Scientist: The target is a DUF866-domain-containing protein from saccharomyceta.

Target sequence: MPLALALSAELTGVTDLQPVDSPDSPYIYSFKLECTSCRETHPNFVDLTAYEMHDLSGSRGEANFVWRCRSCRRESSASFKAKPVPYTIEDSAKWKNVVEFEVRGLEFTEFKVEGPWTCKSEANGAIFEEVDLSQGEWFDYDEKAGEEVMITDVKWQIRRS

Starting minibinder: NESERFIELGMELVEYIRRNGQRAVEVARRELEKIRPLIDEGIRRELLKVAVFALIGSDEQLENIQRQALRKYPAEELVEAMRILLSRVKAQ

Modelled complex:
């Protein structure tokens, strides 16, 4: 089943918002999940990265995340379908799917944004690193442009894609 | 604690700027430039954010800016830098 993590945010003076995600510095996605077979929930957030693979039982291949429901014992999995898609100034205040997953036997129910993001000045392309979205907003100053920049009204949604 | 001290001093700068208008923002920017050799560049940029948002940000947004700085830098260094800046700005 295809799922997406969707983002909506108001961008002022910045564009190209995306997670810091590389083999040397993987972005850690944190989700709550639910078993689709018995509706059992995992009590804690689980962590996924695009650069880790875990074996499925019975020589059935690999996935980025593998989980066994404690109640019904069903093996479930999640895998990333593509690299993250940047959220741009043209997307501002609109919902956009920024990460897509193939899930089996589970659904993600809640996303917790942690870890660093990057974005660029719309005026001059200067990079803002270590963008922290955990409080639903981020503020900075573009010294080259002499302008305040910000990301506000940050919202997340998990939806079928 | 030092985190609450930083926020207290930062809001003191904000109140000074709100009382004195855009000219106080310009003073703060100039004084931050002068003390560039004395403080960490990242900390200088965090203090600049407090100053430039003083006239356009809510109290909640300004507290959030300061809390973002506290997640990146030691509170003691932020307090020392803000104390220096505030003293210099008020002397103008």
């Amino acid at each position: 089943m295809p799922l997406a993590l969707a983002l909506s945010a108001e961008l002022t003076g910045v564009t190209d918002l995306q997670p810091v995600d590389s083999p040397d510095s993987p972005y850690i996605y944190s989700f709550k999940l639910e078993c689709t077979s018995c509706r059992e929930t995992h009590p804690n957030f689980v962590d996924l990265t695009a650069y880790e693979m875990h074996d499925l039982s019975g020589s059935r291949g690999e996935a980025n995340f593998v989980w066994r429901c404690r109640s019904c014992r069903r093996e479930s999995s999640a895998s990333f379908k593509a690299k993250p898609v940047p959220y741009t100034i043209e997307d501002s205040a609109k919902w956009k799917n920024v990460v897509e997953f193939e899930v089996r036997g589970l659904e993600f129910t809640e996303f917790k944004v942690e870890g660093p993001w990057t974005c660029k000045s719309e005026a001059n392309g200067a990079i803002f690193e270590e963008v922290d979205l955990s409080q639903g907003e981020w503020f900075d100053y573009d010294e080259k442009a002499g302008e305040e920049v910000m990301i506000t009204d940050v919202k997340w949604q998990i939806r079928r894609s | 604690n030092e985190s609450e001290r930083f926020i207290e001093l930062g809001m003191e700068l904000v109140e000074y700027i709100r009382r004195n208008g855009q000219r106080a923002v310009e003073v703060a920017r100039r004084e931050l430039e002068k003390i560039r050799p004395l403080i960490d560049e990242g900390i200088r940029r965090e203090l600049l954010k407090v100053a430039v948002f003083a006239l356009i940000g809510s109290d909640e947004q300004l507290e959030n800016i300061q809390r973002q700085a506290l997640r990146k830098y030691p509170a003691e260094e932020l307090v020392e830098a803000m104390r220096i800046l505030l003293s210099r700005v008020k002397a103008q």

Colleague: All structures and binding outcomes here are computed predictions, with no assay behind them.

Scientist: What does the binder mutation L48D, in helix 3, do?

Colleague: It makes no real difference to predicted binding, so the starting design stays the running best. Leucine rests against target Y141 and E143, while aspartate touches only Y141 and hydrogen-bonds to it. The new bond may be offset elsewhere: binder R29 loses its hydrogen bond to target Y141, and binder R44 its salt bridge to target E143.

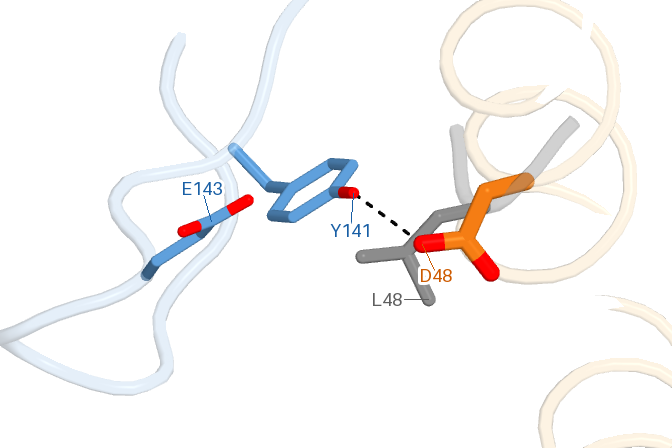
L48D beside target Y141 and E143, with the old side chain gray, the new one orange and target residues blue. Only one of the repeated predictions is pictured each time, with dashes for its possible hydrogen bonds; the text follows the consensus of the predictions, so the two can differ.

Scientist: What about V52F, one turn along that helix?

Colleague: That is a large predicted loss, and valine stays. V52 sits against target Y141, but with phenylalanine the binder cannot be placed reliably. There are no new contacts to interpret, though the ring may be too bulky for the space.

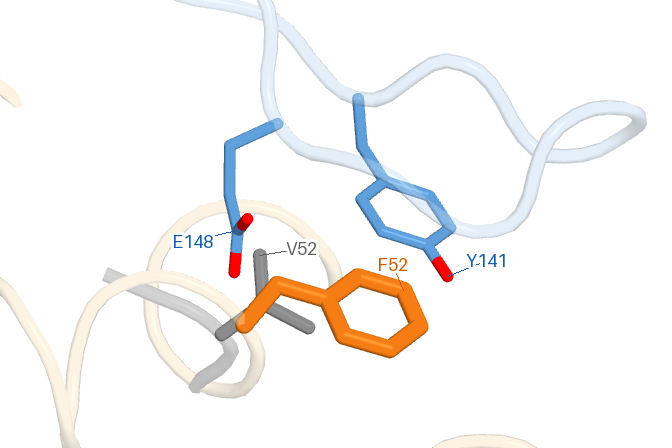
V52F with target Y141 and E148.

Scientist: And K49Y, also in helix 3?

Colleague: It is expected to hurt badly and is dropped. Lysine lies along target D140 and hydrogen-bonds to the backbone of target F139. The tyrosine variant has no dependable binding arrangement, so I can only infer that a flexible, positive chain suits this acidic spot better than a ring.

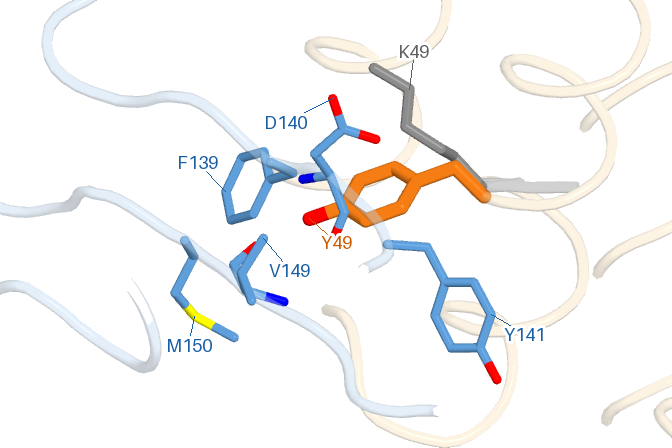
K49Y laid onto the earlier design's pose, with target F139, D140 and Y141.

Scientist: How does I65H fare in helix 4?

Colleague: The prediction is about level, so isoleucine remains. Both side chains touch target F139. Nearby contacts reshuffle: binder K49 trades its backbone hydrogen bond for a salt bridge with target D140, and binder Q61 replaces binder N64 in bonding to target E137.

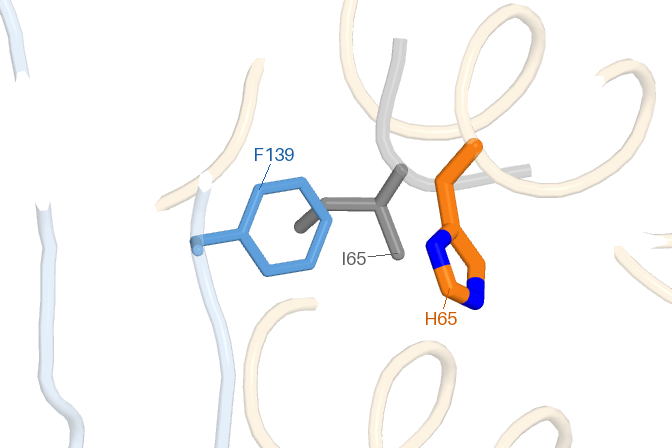
I65H with target F139.

Scientist: What happens with K72W, farther along helix 4?

Colleague: It brings a predicted loss and is not kept. Lysine only grazes target E130, whereas tryptophan leans against it. Replacing a positive charge with a large, mostly nonpolar ring beside a carboxylate may cost more than the added contact returns.

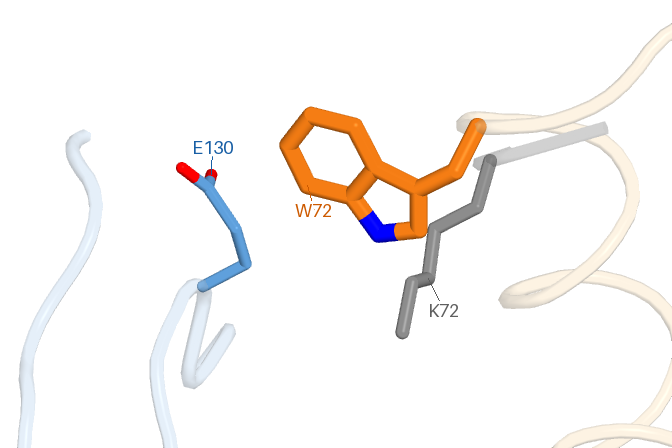
K72W with target E130.

Scientist: What does the N64H trial show?

Colleague: Predicted binding holds steady, and the running best is unchanged. In helix 4, asparagine hydrogen-bonds to target E137. Histidine bonds to that residue's backbone and touches target Q135, E137 and F139, yet the broader footprint earns no advantage.

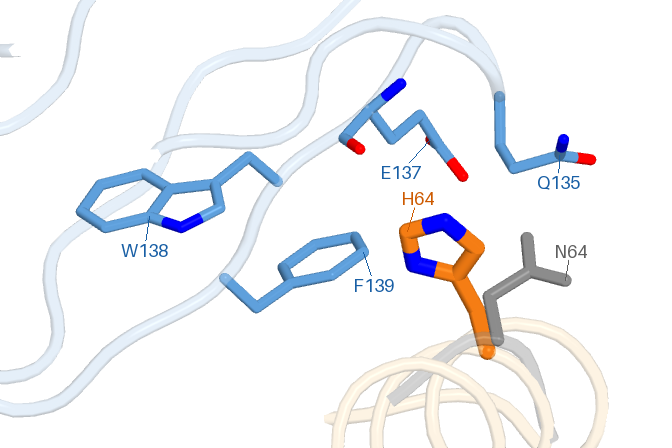
N64H with target Q135, E137, W138 and F139.

Scientist: And Q68S, a turn away?

Colleague: It is expected neither to help nor to hurt, so glutamine stays. The shorter serine gives up a hydrogen bond to the backbone of target E137 and finds no lasting contact, which suggests that bond is dispensable.

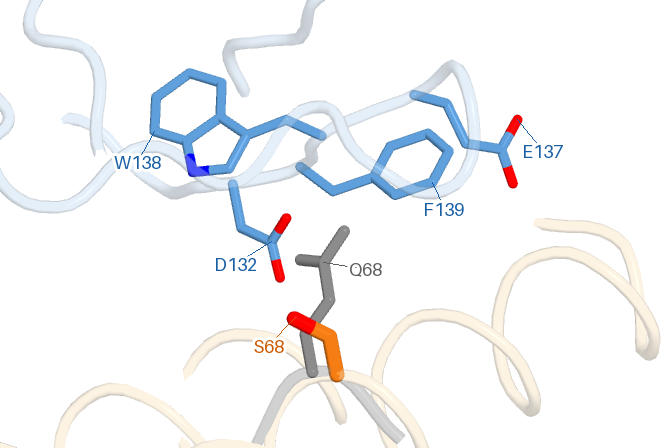
Q68S with target D132, E137, W138 and F139.

Scientist: Back in helix 3, what comes of F53K?

Colleague: A large predicted loss, so phenylalanine is retained. Its ring spans target F139, E148 and M150. Lysine reaches the first two and forms a salt bridge with E148, but lets go of M150, and binder I56, Q61 and N64 also lose contacts. A charge pair apparently cannot replace a broad hydrophobic face on this patch.

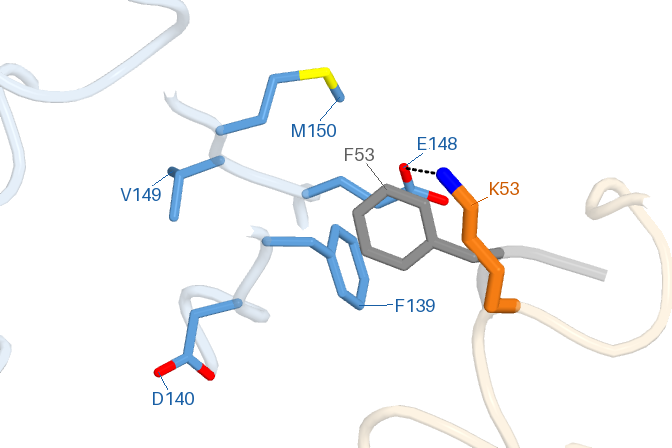
F53K with target F139, E148 and M150.

Scientist: How about lysine in helix 4, with I65K?

Colleague: That is neutral in the prediction and is not adopted. Like isoleucine, lysine lies against target F139, and it adds a hydrogen bond to that residue's backbone. Its neighbors rearrange as they do with I65H. The position seems to accept quite different side chains that reach F139.

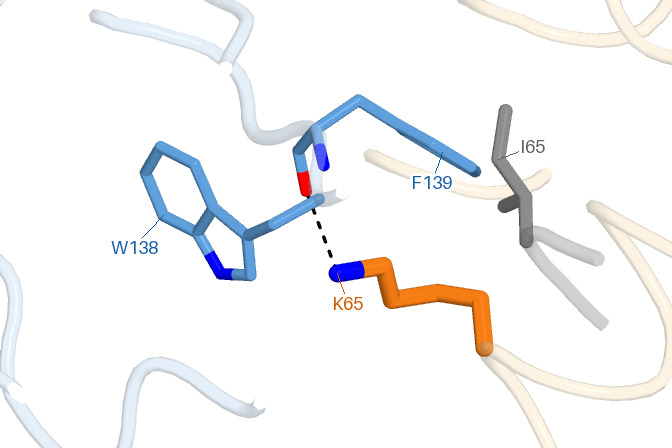
I65K with target W138 and F139.

Scientist: What does R29K do in helix 2?

Colleague: It gives a predicted gain and becomes the running best. Arginine and lysine are both positive, and both hydrogen-bond to target Y141, so the contacts do not explain the improvement.

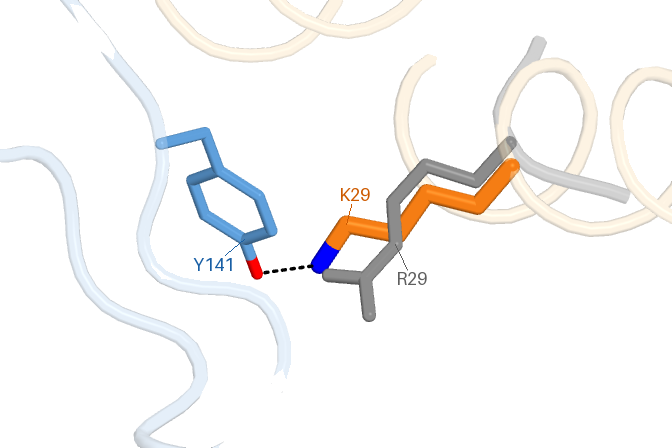
R29K with target Y141.

Scientist: With K29 in place, what about N64G?

Colleague: Predicted binding is much the same, and asparagine stays. Glycine gives up the hydrogen bond to target E137, while binder V52 picks up target E148 and binder Q68 shifts its backbone partner from target E137 to F139. Together with N64H, this suggests little depends on side chain 64.

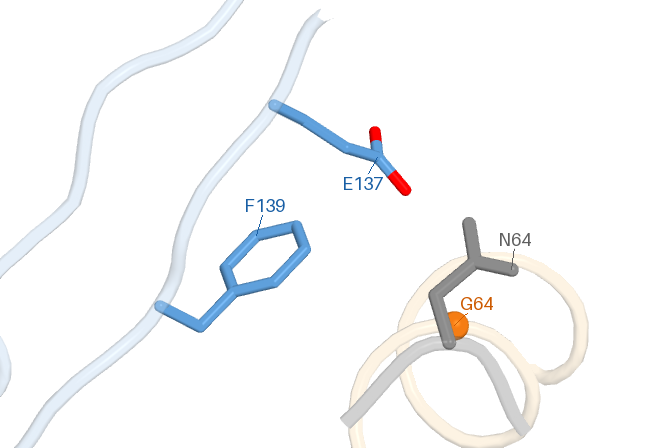
N64G with target E137 and F139.

Scientist: How does L48R turn out?

Colleague: It is expected to hurt a great deal and is discarded. Arginine still touches target Y141 and turns leucine's contact with target E143 into a salt bridge. However, binder R45 and Q68 lose hydrogen bonds to the target backbone at Y141 and E137, respectively. The long side chain may disturb the surrounding fit despite its complementary charge.

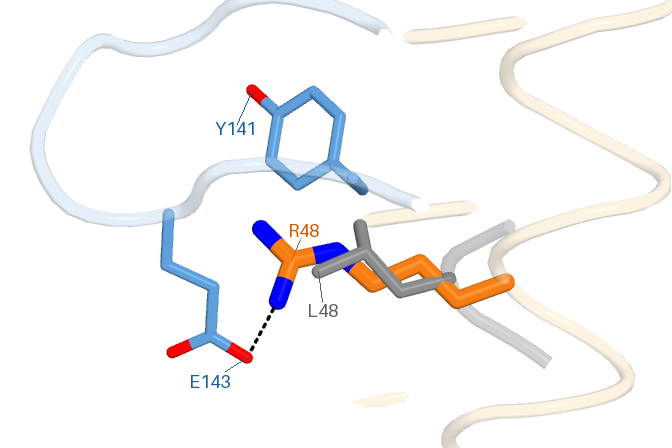
L48R with target Y141 and E143.

Scientist: And L48H at the same position?

Colleague: A predicted loss, though smaller than with arginine, so leucine remains. Histidine keeps target Y141 but not E143, and binder R45 again loses its backbone bond. Aspartate also gives up E143 and is tolerated in the starting design, so size may matter more here than hydrophobicity.

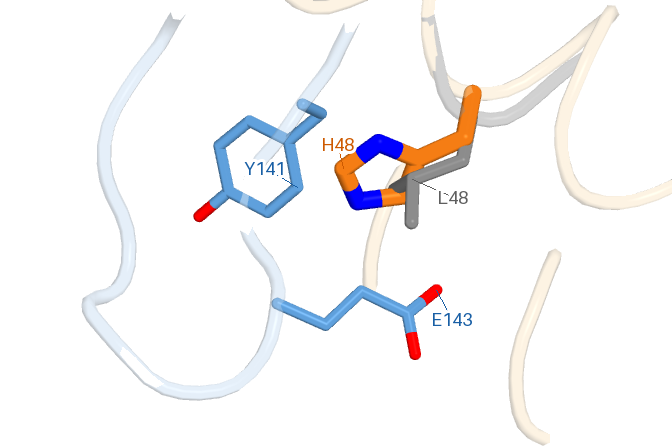
L48H with target Y141 and E143.

Scientist: What about G57L, in the loop between helices 3 and 4?

Colleague: This mutation is expected to help, and it joins R29K in the running best. Glycine has no stable contact, whereas leucine settles against target F139. Binder Q61 gains a hydrogen bond to target E137. Meanwhile, binder R45 loses its salt bridge to target D140, and both it and binder K49 lose bonds to the target backbone. Covering more of the aromatic ring plausibly outweighs those losses.

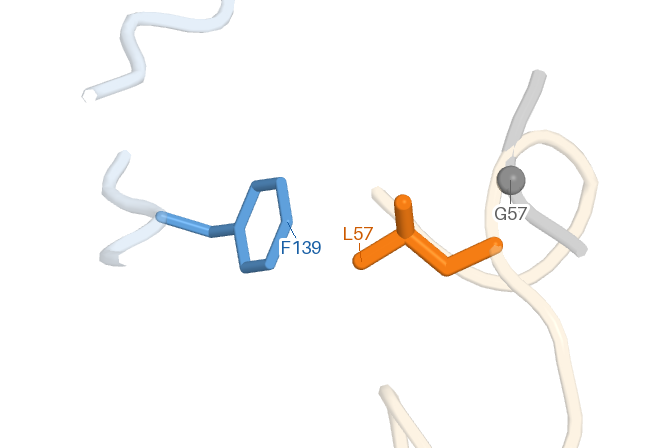
G57L with target F139.

Scientist: On that background, what does I65V do?

Colleague: The prediction hardly moves, so isoleucine stays. Valine is one carbon smaller but still meets target F139, which appears to be enough.

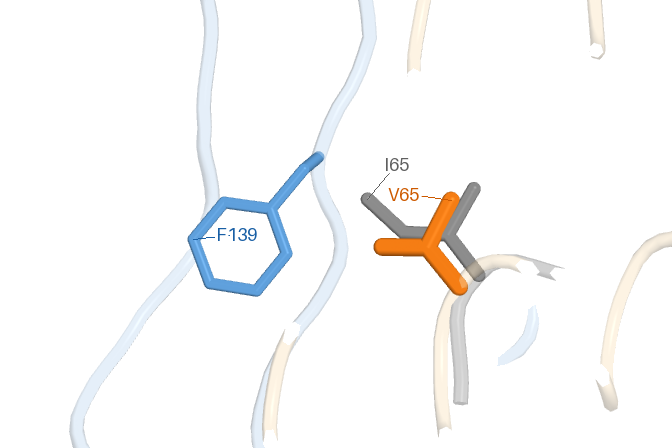
I65V with target F139.

Scientist: And K29M?

Colleague: There is no predicted gain or loss, and lysine is kept. Methionine replaces the hydrogen bond to target Y141 with nonpolar contact against the same residue. In this design, neither that bond nor the positive charge seems essential.

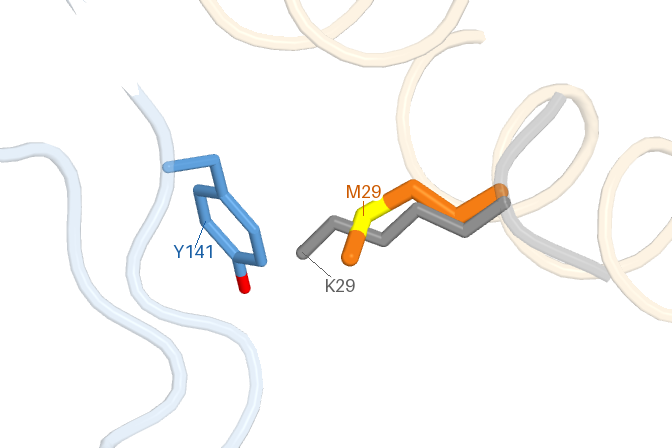
K29M with target Y141.

Scientist: How does R71K fare in helix 4?

Colleague: It comes out even in the prediction, leaving arginine in place. Either side chain forms a salt bridge with target D132, so the two positive groups look interchangeable here.

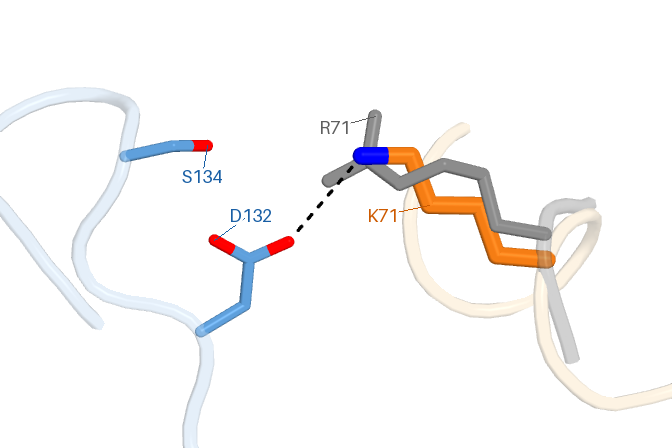
R71K with target D132 and S134.

Scientist: What about R44Y in helix 3?

Colleague: Expected binding is essentially unchanged, and the mutation is not carried forward. Arginine's salt bridge with target E143 becomes a hydrogen bond from tyrosine, suggesting that a neutral donor serves about as well.

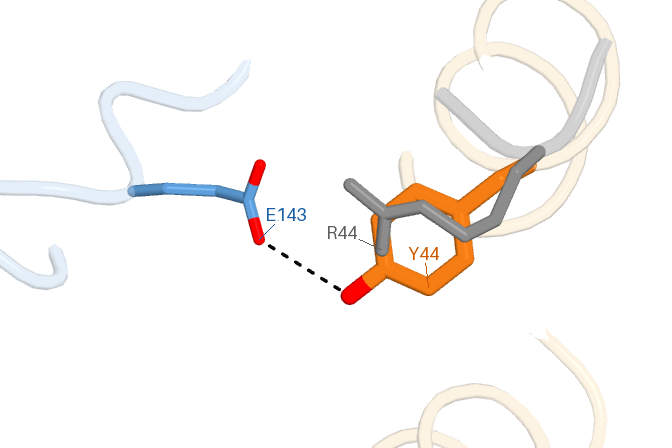
R44Y with target E143.

Scientist: Which design is best overall?

Colleague: The one carrying R29K and G57L, which shows a large predicted gain over the start and a confidently modelled interface.

Final sequence: NESERFIELGMELVEYIRRNGQRAVEVAKRELEKIRPLIDEGIRRELLKVAVFALILSDEQLENIQRQALRKYPAEELVEAMRILLSRVKAQ

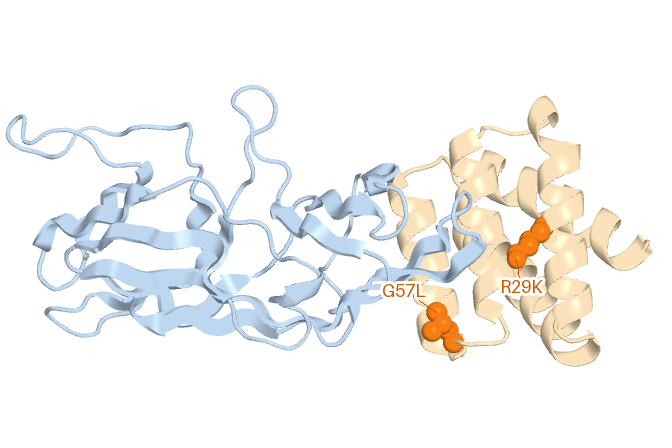
The final complex, with the target pale blue, the binder pale orange and the R29K and G57L side chains as orange spheres.

Scientist: So what does this target want from a binder?

Colleague: The predictions favor hydrophobic cover over its strand residues F139, Y141 and M150. On the binder, that means phenylalanine at 53, leucine at loop position 57, and compact side chains facing target Y141, such as valine at 52 and leucine at 48. Lysine is preferred to tyrosine at 49, beside target D140. At 29, lysine is favored over arginine, and methionine does about as well as lysine.

Binder positions 64, 65 and 68 tolerate the mutations tried. Along the target's acidic loops, D132 accepts arginine or lysine at binder 71, and E143 accepts arginine or tyrosine at binder 44. The predictions argue against bulkier side chains at binder 48 and 52, tryptophan at 72, and trading the ring at 53 for lysine. Even on this acidic surface, they do not favor a new salt bridge that comes at the expense of the surrounding fit.